The binder covers a largely helical surface of a DUF7660 domain-containing protein from Nonomuraea, where aromatic and aliphatic side chains lie among polar groups and adjoining loops. It is a nanobody (VHH), and it meets this surface with all three of its binding loops, CDR1 to CDR3. All structures and binding outcomes here are computed, not measured.

Target sequence: MNLYQQADQVVTRQDLARLIAAMAEAAESPESSNWENITLPQFLEALAAWTDGMDGYFRNQGMAEPEQPSWWLIAQMLTAATIYE

Starting nanobody: DVQLVESGGGLVQAGGSLRLSCAASGFTLRGGLMYWGRQAPGKGREWVSGILLNDGSTAYASSVKGRFTISRDNAKNTLYLQMNNLKPEDTALYYCVKPISFLYALFYGSEDYAYWGQGTQVTVSS

Numbering runs sequentially along each chain, not by an antibody scheme. At the outset, binder F102, L103, L106 and F107 in CDR3 cover a hydrophobic patch that includes target W50, Y57, F58 and W72, while binder R30 and K98 form salt bridges with target D15 and D8. Each candidate is built on the current lead, initially this design, and compared with it.

## Candidate 1: S101G and L103S

Together, S101G and L103S in CDR3 weaken predicted binding. In the lead, S101 rests against target Y4, and L103 against Y4, W50, T79 and A80. The candidate cannot be placed reliably. Lost hydrophobic packing is a plausible cause, though neither substitution is isolated.

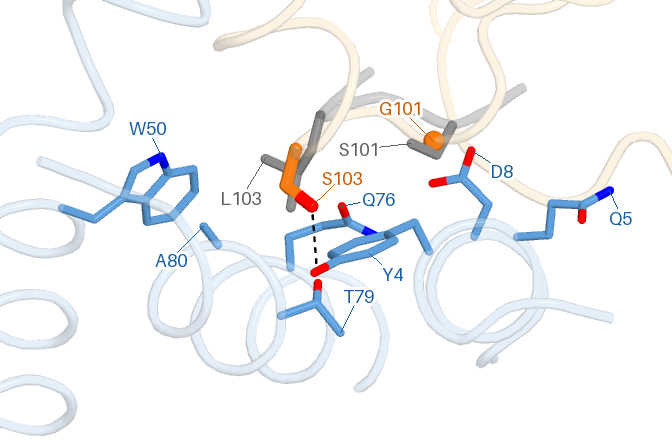
L103S and S101G are shown near target Y4, W50, T79 and A80, with old side chains gray, new ones orange and target residues blue. Throughout, dashed lines are the polar contacts of just the one model drawn; the text goes by what most predictions agree on, which may be fewer bonds.

## Candidate 2: N54L

The CDR2 substitution N54L gives a predicted loss. Asparagine lies against target W72, whereas leucine yields no dependable binding geometry. An aromatic neighbour apparently does not guarantee that a more hydrophobic residue will fit.

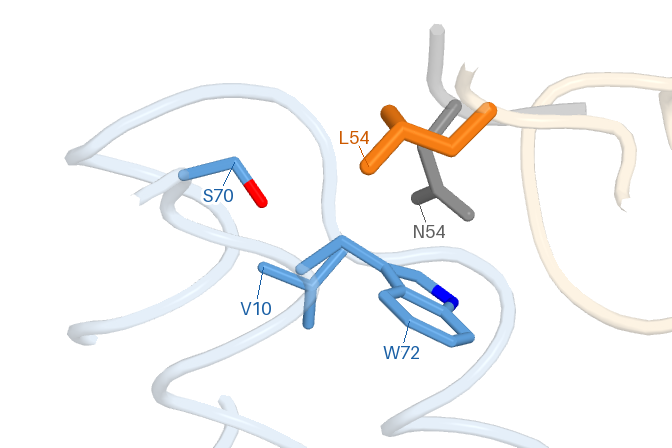
N54L is shown with target V10, S70 and W72.

## Candidate 3: G31R and I100G

With G31R in CDR1 and I100G in CDR3, predicted affinity decreases sharply. In the lead, G31 grazes target D8, Q9 and W72, and I100 contacts Q5. Arginine may crowd its site while glycine gives up packing, but the new complex is too uncertain to tell.

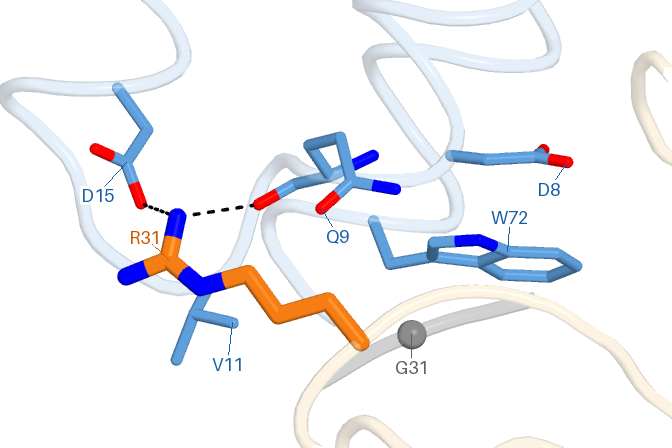
G31R is shown with target D8, Q9, V11, D15 and W72.

## Candidate 4: L106S

L106S in CDR3 improves the modelled interface and is carried forward. Leucine contacts target W50 and Y57; serine keeps only Y57. Meanwhile, binder framework residue W47 reaches target G62, and binder L103 reaches Q76. The smaller side chain may allow the nanobody to settle more favorably.

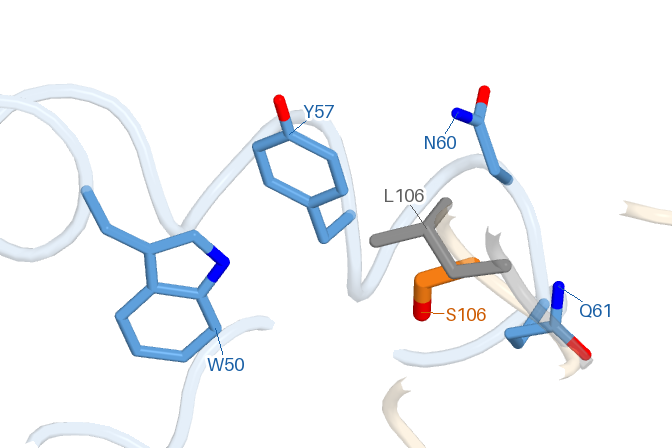
L106S is shown with target W50, Y57, N60 and Q61.

## Candidate 5: A105L

A105L in CDR3 brings a large predicted loss. Alanine's backbone hydrogen bond to target Q61 gives way to leucine packing. Despite new contacts elsewhere, binder F102 loses Q61 and binder W47 loses G62. The added bulk probably disturbs a close polar fit.

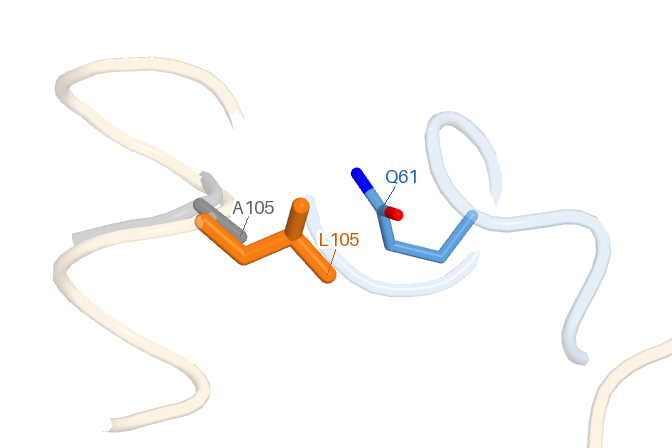
A105L is shown beside target Q61.

## Candidate 6: T58K and S106R

The pairing of T58K in CDR2 and S106R in CDR3 underperforms in silico. Either residue at 58 only brushes target M63, while arginine trades serine's packing against Y57 for a glancing contact with Q61. Binder R30, W47 and L52 also lose contacts as F102 and L103 gain others, suggesting a shifted fit.

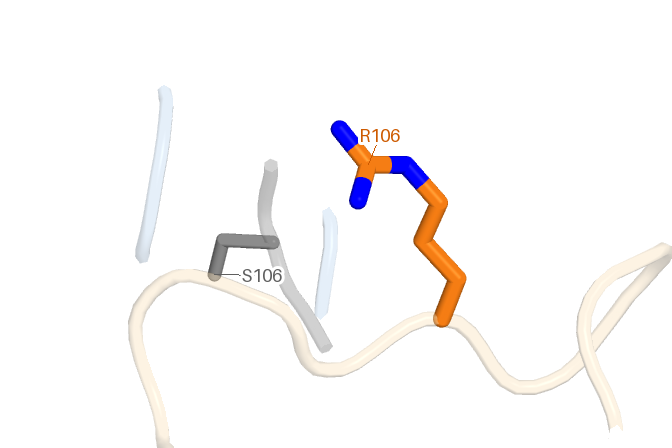
S106R is shown with the old binder laid onto the new pose and no target residue near enough to draw.

## Candidate 7: G32Y

Predicted binding is much weaker with G32Y in CDR1. Glycine lightly touches target D8 and W72, and tyrosine leaves no trustworthy pose. The site may lack room for a ring, or the loop may need glycine's backbone freedom.

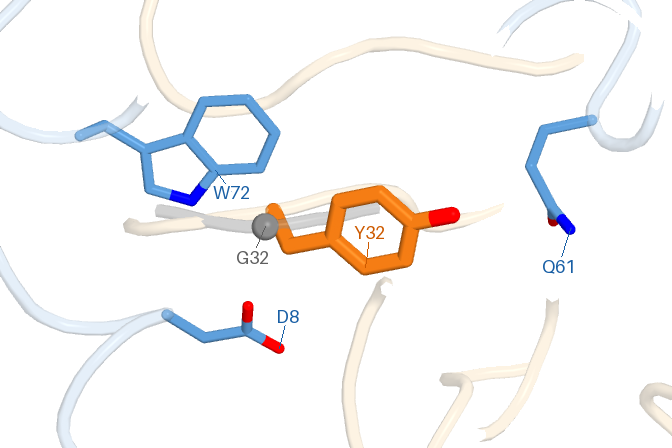
G32Y is shown with target D8, Q61 and W72.

## Candidate 8: G50K, S101D and L103M

When G50K in CDR2 joins S101D and L103M in CDR3, the modelled interface deteriorates. Lysine adds hydrogen bonds to target Q61, but aspartate meets target D8, where like charges may repel. Methionine keeps W50 and A80 and exchanges Q76 and T79 for Y57. The individual effects cannot be separated.

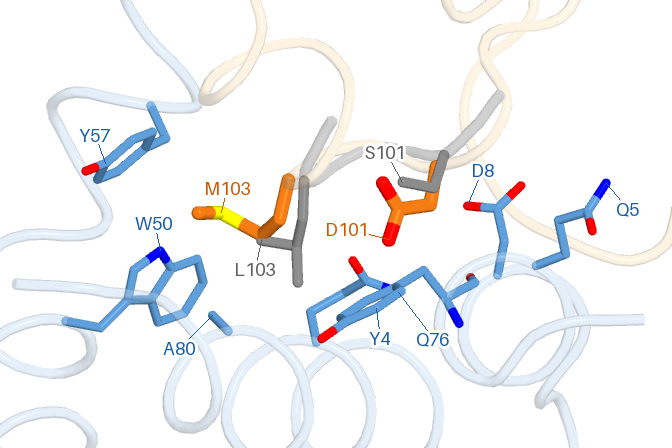
L103M and S101D are shown with target Y4, D8, W50, Y57 and A80.

## Candidate 9: F107L

F107L in CDR3 increases predicted affinity and becomes part of the current lead. Phenylalanine spans target W50, Y57, A80, I83 and Y84, whereas leucine retains only Y57. Binder L103 gains target Y4, Y57 and I83 while releasing Q76 and T79. The benefit may come from this repacking, since the contacts of residue 107 alone do not explain it.

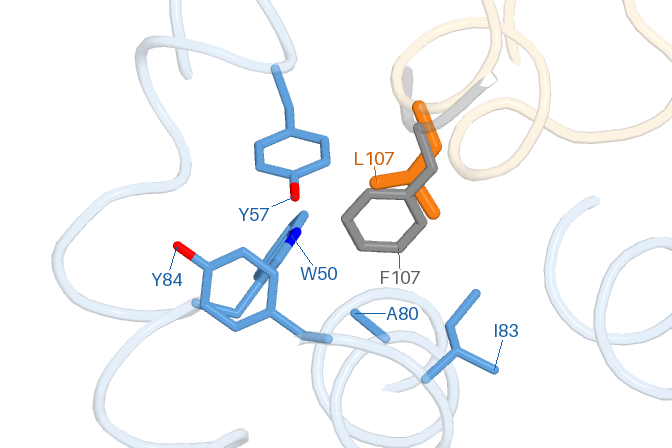
F107L is shown with target W50, Y57, A80, I83 and Y84.

## Candidate 10: S57D

S57D in CDR2 leaves predicted binding about the same and is not kept. Serine skims target M63, and aspartate skims M63 and P66. A position this peripheral probably leaves the new charge in water.

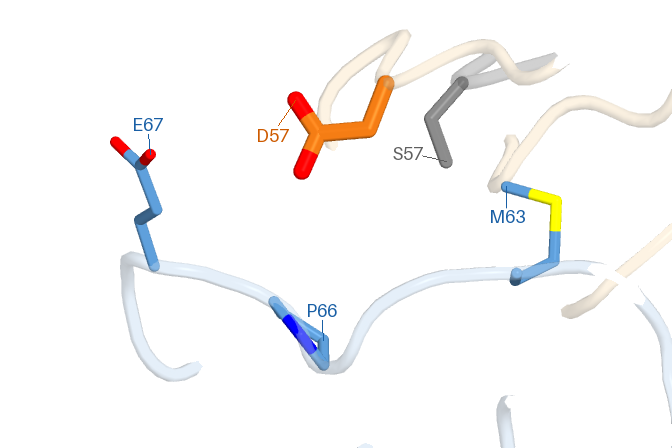
S57D is shown with target M63, P66 and E67.

## Candidate 11: G32I and S106D

A large predicted loss follows G32I in CDR1 with S106D in CDR3. In the lead, S106 packs against target Y57 and hydrogen-bonds to its backbone; the candidate has no reliable placement. Replacing G32 could suffice, as it does with tyrosine, although a charge beside Y57 may also be costly.

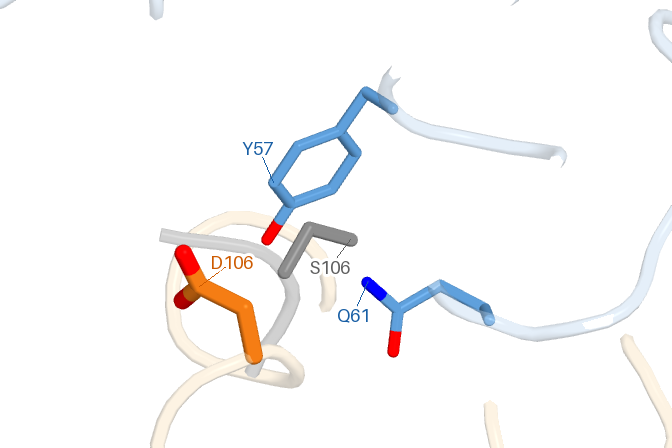
S106D is shown with target Y57 and Q61.

## Candidate 12: L103I and Y104F

The CDR3 substitutions L103I and Y104F are roughly neutral in silico, so the lead stands. Isoleucine holds target W50, Y57 and A80 but releases Y4 and I83, and binder F102 loses its backbone hydrogen bond to D8. F104 keeps tyrosine's contacts with target Y4 and I83, suggesting that the hydroxyl is dispensable.

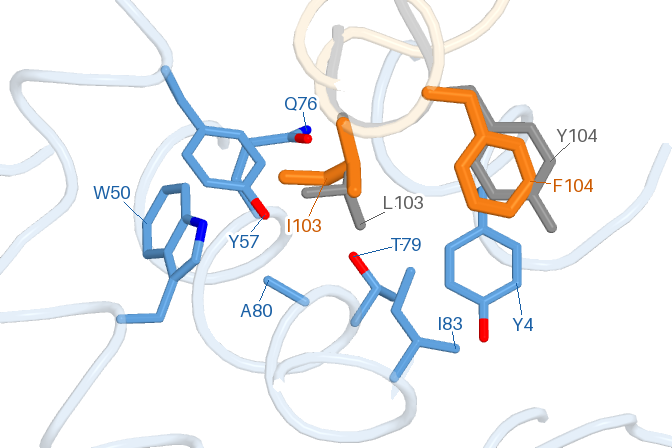
L103I and Y104F are shown with target Y4, W50, Y57, A80 and I83.

## Candidate 13: S101Y

With S101Y in CDR3, the modelled interface deteriorates markedly. Tyrosine keeps target Y4 and adds Q5, and new hydrogen bonds appear elsewhere. However, binder K98 loses its salt bridge to D8, I100 loses Q5 and L103 loses Y57. The ring seems to displace more valuable interactions than it creates.

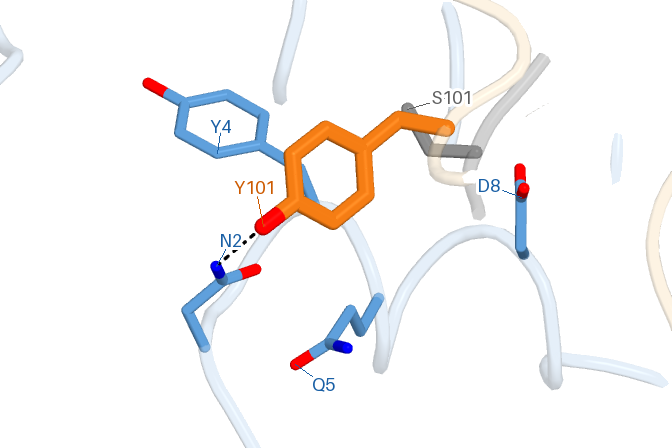
S101Y is shown with target N2, Y4, Q5 and D8.

## Candidate 14: G31A and L52N

G31A in CDR1 and L52N in CDR2 produce a predicted gain, and both are retained. Alanine now packs against target W72, which residue 52 leaves for faint contacts with F58, M63 and P66. Binder F102 gains target W50, although R30 loses its salt bridge to D15. A methyl group may suit the space beside W72, but the gain belongs to the pair.

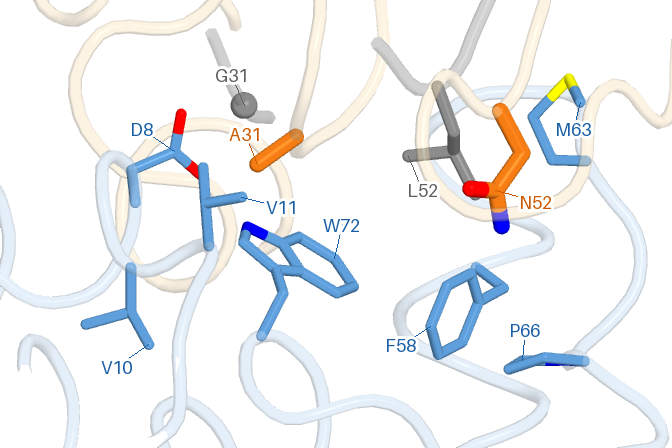
G31A and L52N are shown with target F58, M63, P66 and W72.

## Candidate 15: S57D

On the new lead, S57D again makes no appreciable difference to predicted affinity and is set aside. Aspartate only grazes target M63 and A64, consistent with a position on the rim.

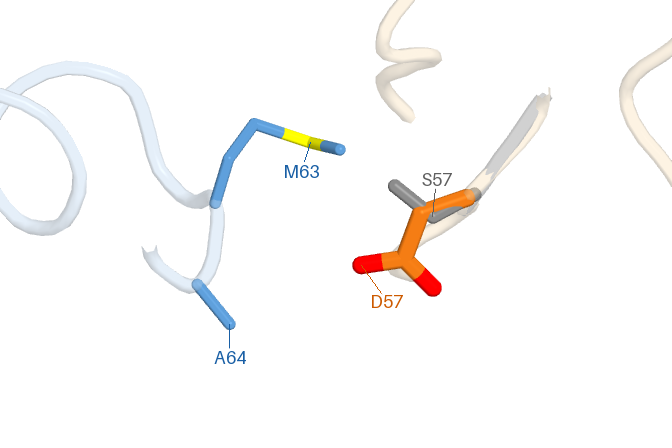
S57D is shown with target M63 and A64.

## Candidate 16: Y35W

Y35W in CDR1 performs on a par with the lead in silico and is not adopted. Tyrosine hydrogen-bonds to both the backbone and side chain of target Q61, which tryptophan hardly touches. The contacts do not explain why losing these bonds costs so little.

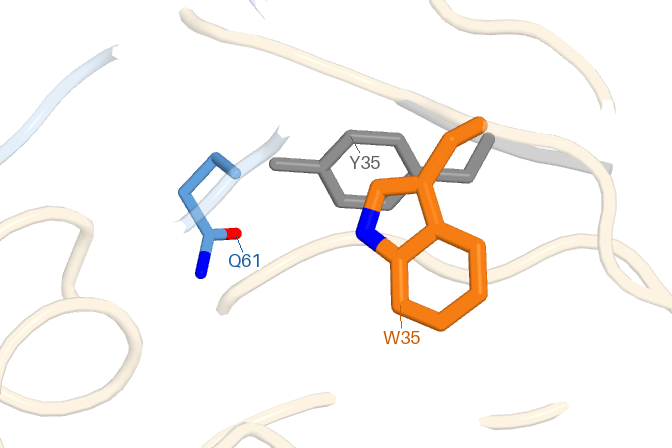
Y35W is shown beside target Q61.

## Candidate 17: L103V, Y104L and E111D

The CDR3 combination L103V, Y104L and E111D outperforms the current lead in silico and replaces it. Valine keeps target W50 and A80 and exchanges Y57 and T79 for Q76. L104 keeps Y4 but releases I83, and residue 111 has no steady contact in either form. Binder L107 now reaches target W50, I83 and Y84, perhaps because its neighbours are smaller. That packing may outweigh the hydrogen bonds lost by binder A105 and S106.

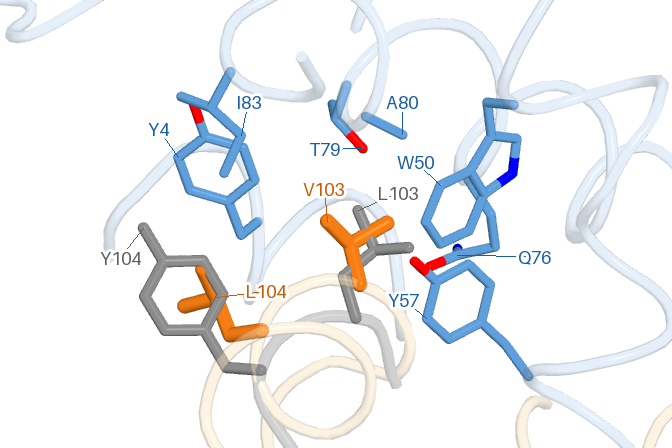
L103V and Y104L are shown with target Y4, W50, Q76, A80 and I83.

## Candidate 18: R30Y, L33V and F102W

Combining R30Y and L33V in CDR1 with F102W in CDR3 makes predicted binding far weaker. Residue 30 still contacts target V11, while valine keeps M63 but exchanges F58 and Q61 for W72. Tryptophan preserves most of phenylalanine's contacts and hydrogen-bonds to Q61. Crowding is possible, but the contacts do not account for so large a loss.

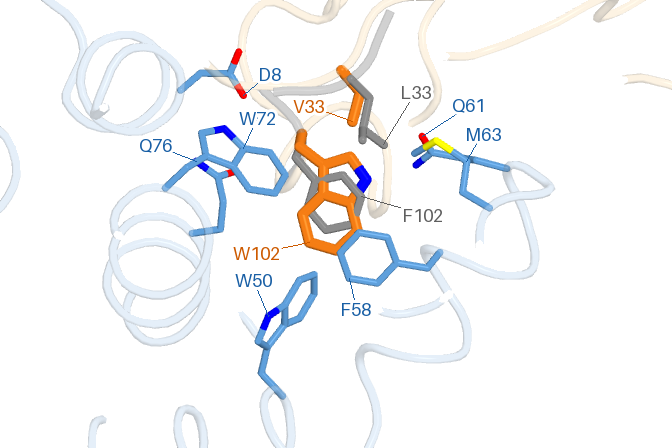
F102W and L33V are shown with target W50, F58, Q61, M63 and W72.

## The resulting design

Candidate 17 is the best overall, carrying G31A, L52N, L103V, Y104L, L106S, F107L and E111D. Its interface is modelled with confidence, and its predicted binding is far stronger than that of the starting nanobody.

Final sequence: DVQLVESGGGLVQAGGSLRLSCAASGFTLRAGLMYWGRQAPGKGREWVSGINLNDGSTAYASSVKGRFTISRDNAKNTLYLQMNNLKPEDTALYYCVKPISFVLASLYGSDDYAYWGQGTQVTVSS

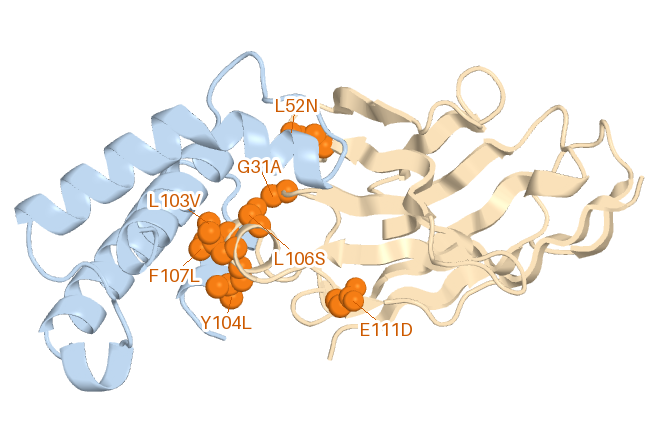
The final complex is shown with the target pale blue, the binder pale orange and side chains that differ from the start as orange spheres.

## What this target asks of a binder

The predictions favor a hydrophobic CDR3 core of moderate bulk. Binder F102 lies among target W50, Y57, F58 and W72, with a backbone hydrogen bond to D8. Aliphatic residues at binder 103, 104 and 107 cover target Y4, W50, A80, I83 and Y84, and serine is preferred to leucine at 106, beside Y57. Around this core, the favored design places A31 and N54 against target W72, L33 against F58, Q61 and M63, and K98 in a salt bridge with D8.

The predictions disfavor bulky residues at binder G32, S101 and A105, and leucine at 54. Charges at 31, 101 or 106 and tryptophan at 102 also accompany predicted losses, though only in combination with other substitutions. Aspartate at 57 and tryptophan at 35 are tolerated without benefit. Every predicted gain includes trimming a large hydrophobic side chain or making it polar, which suggests that this surface rewards a close overall fit more than added bulk.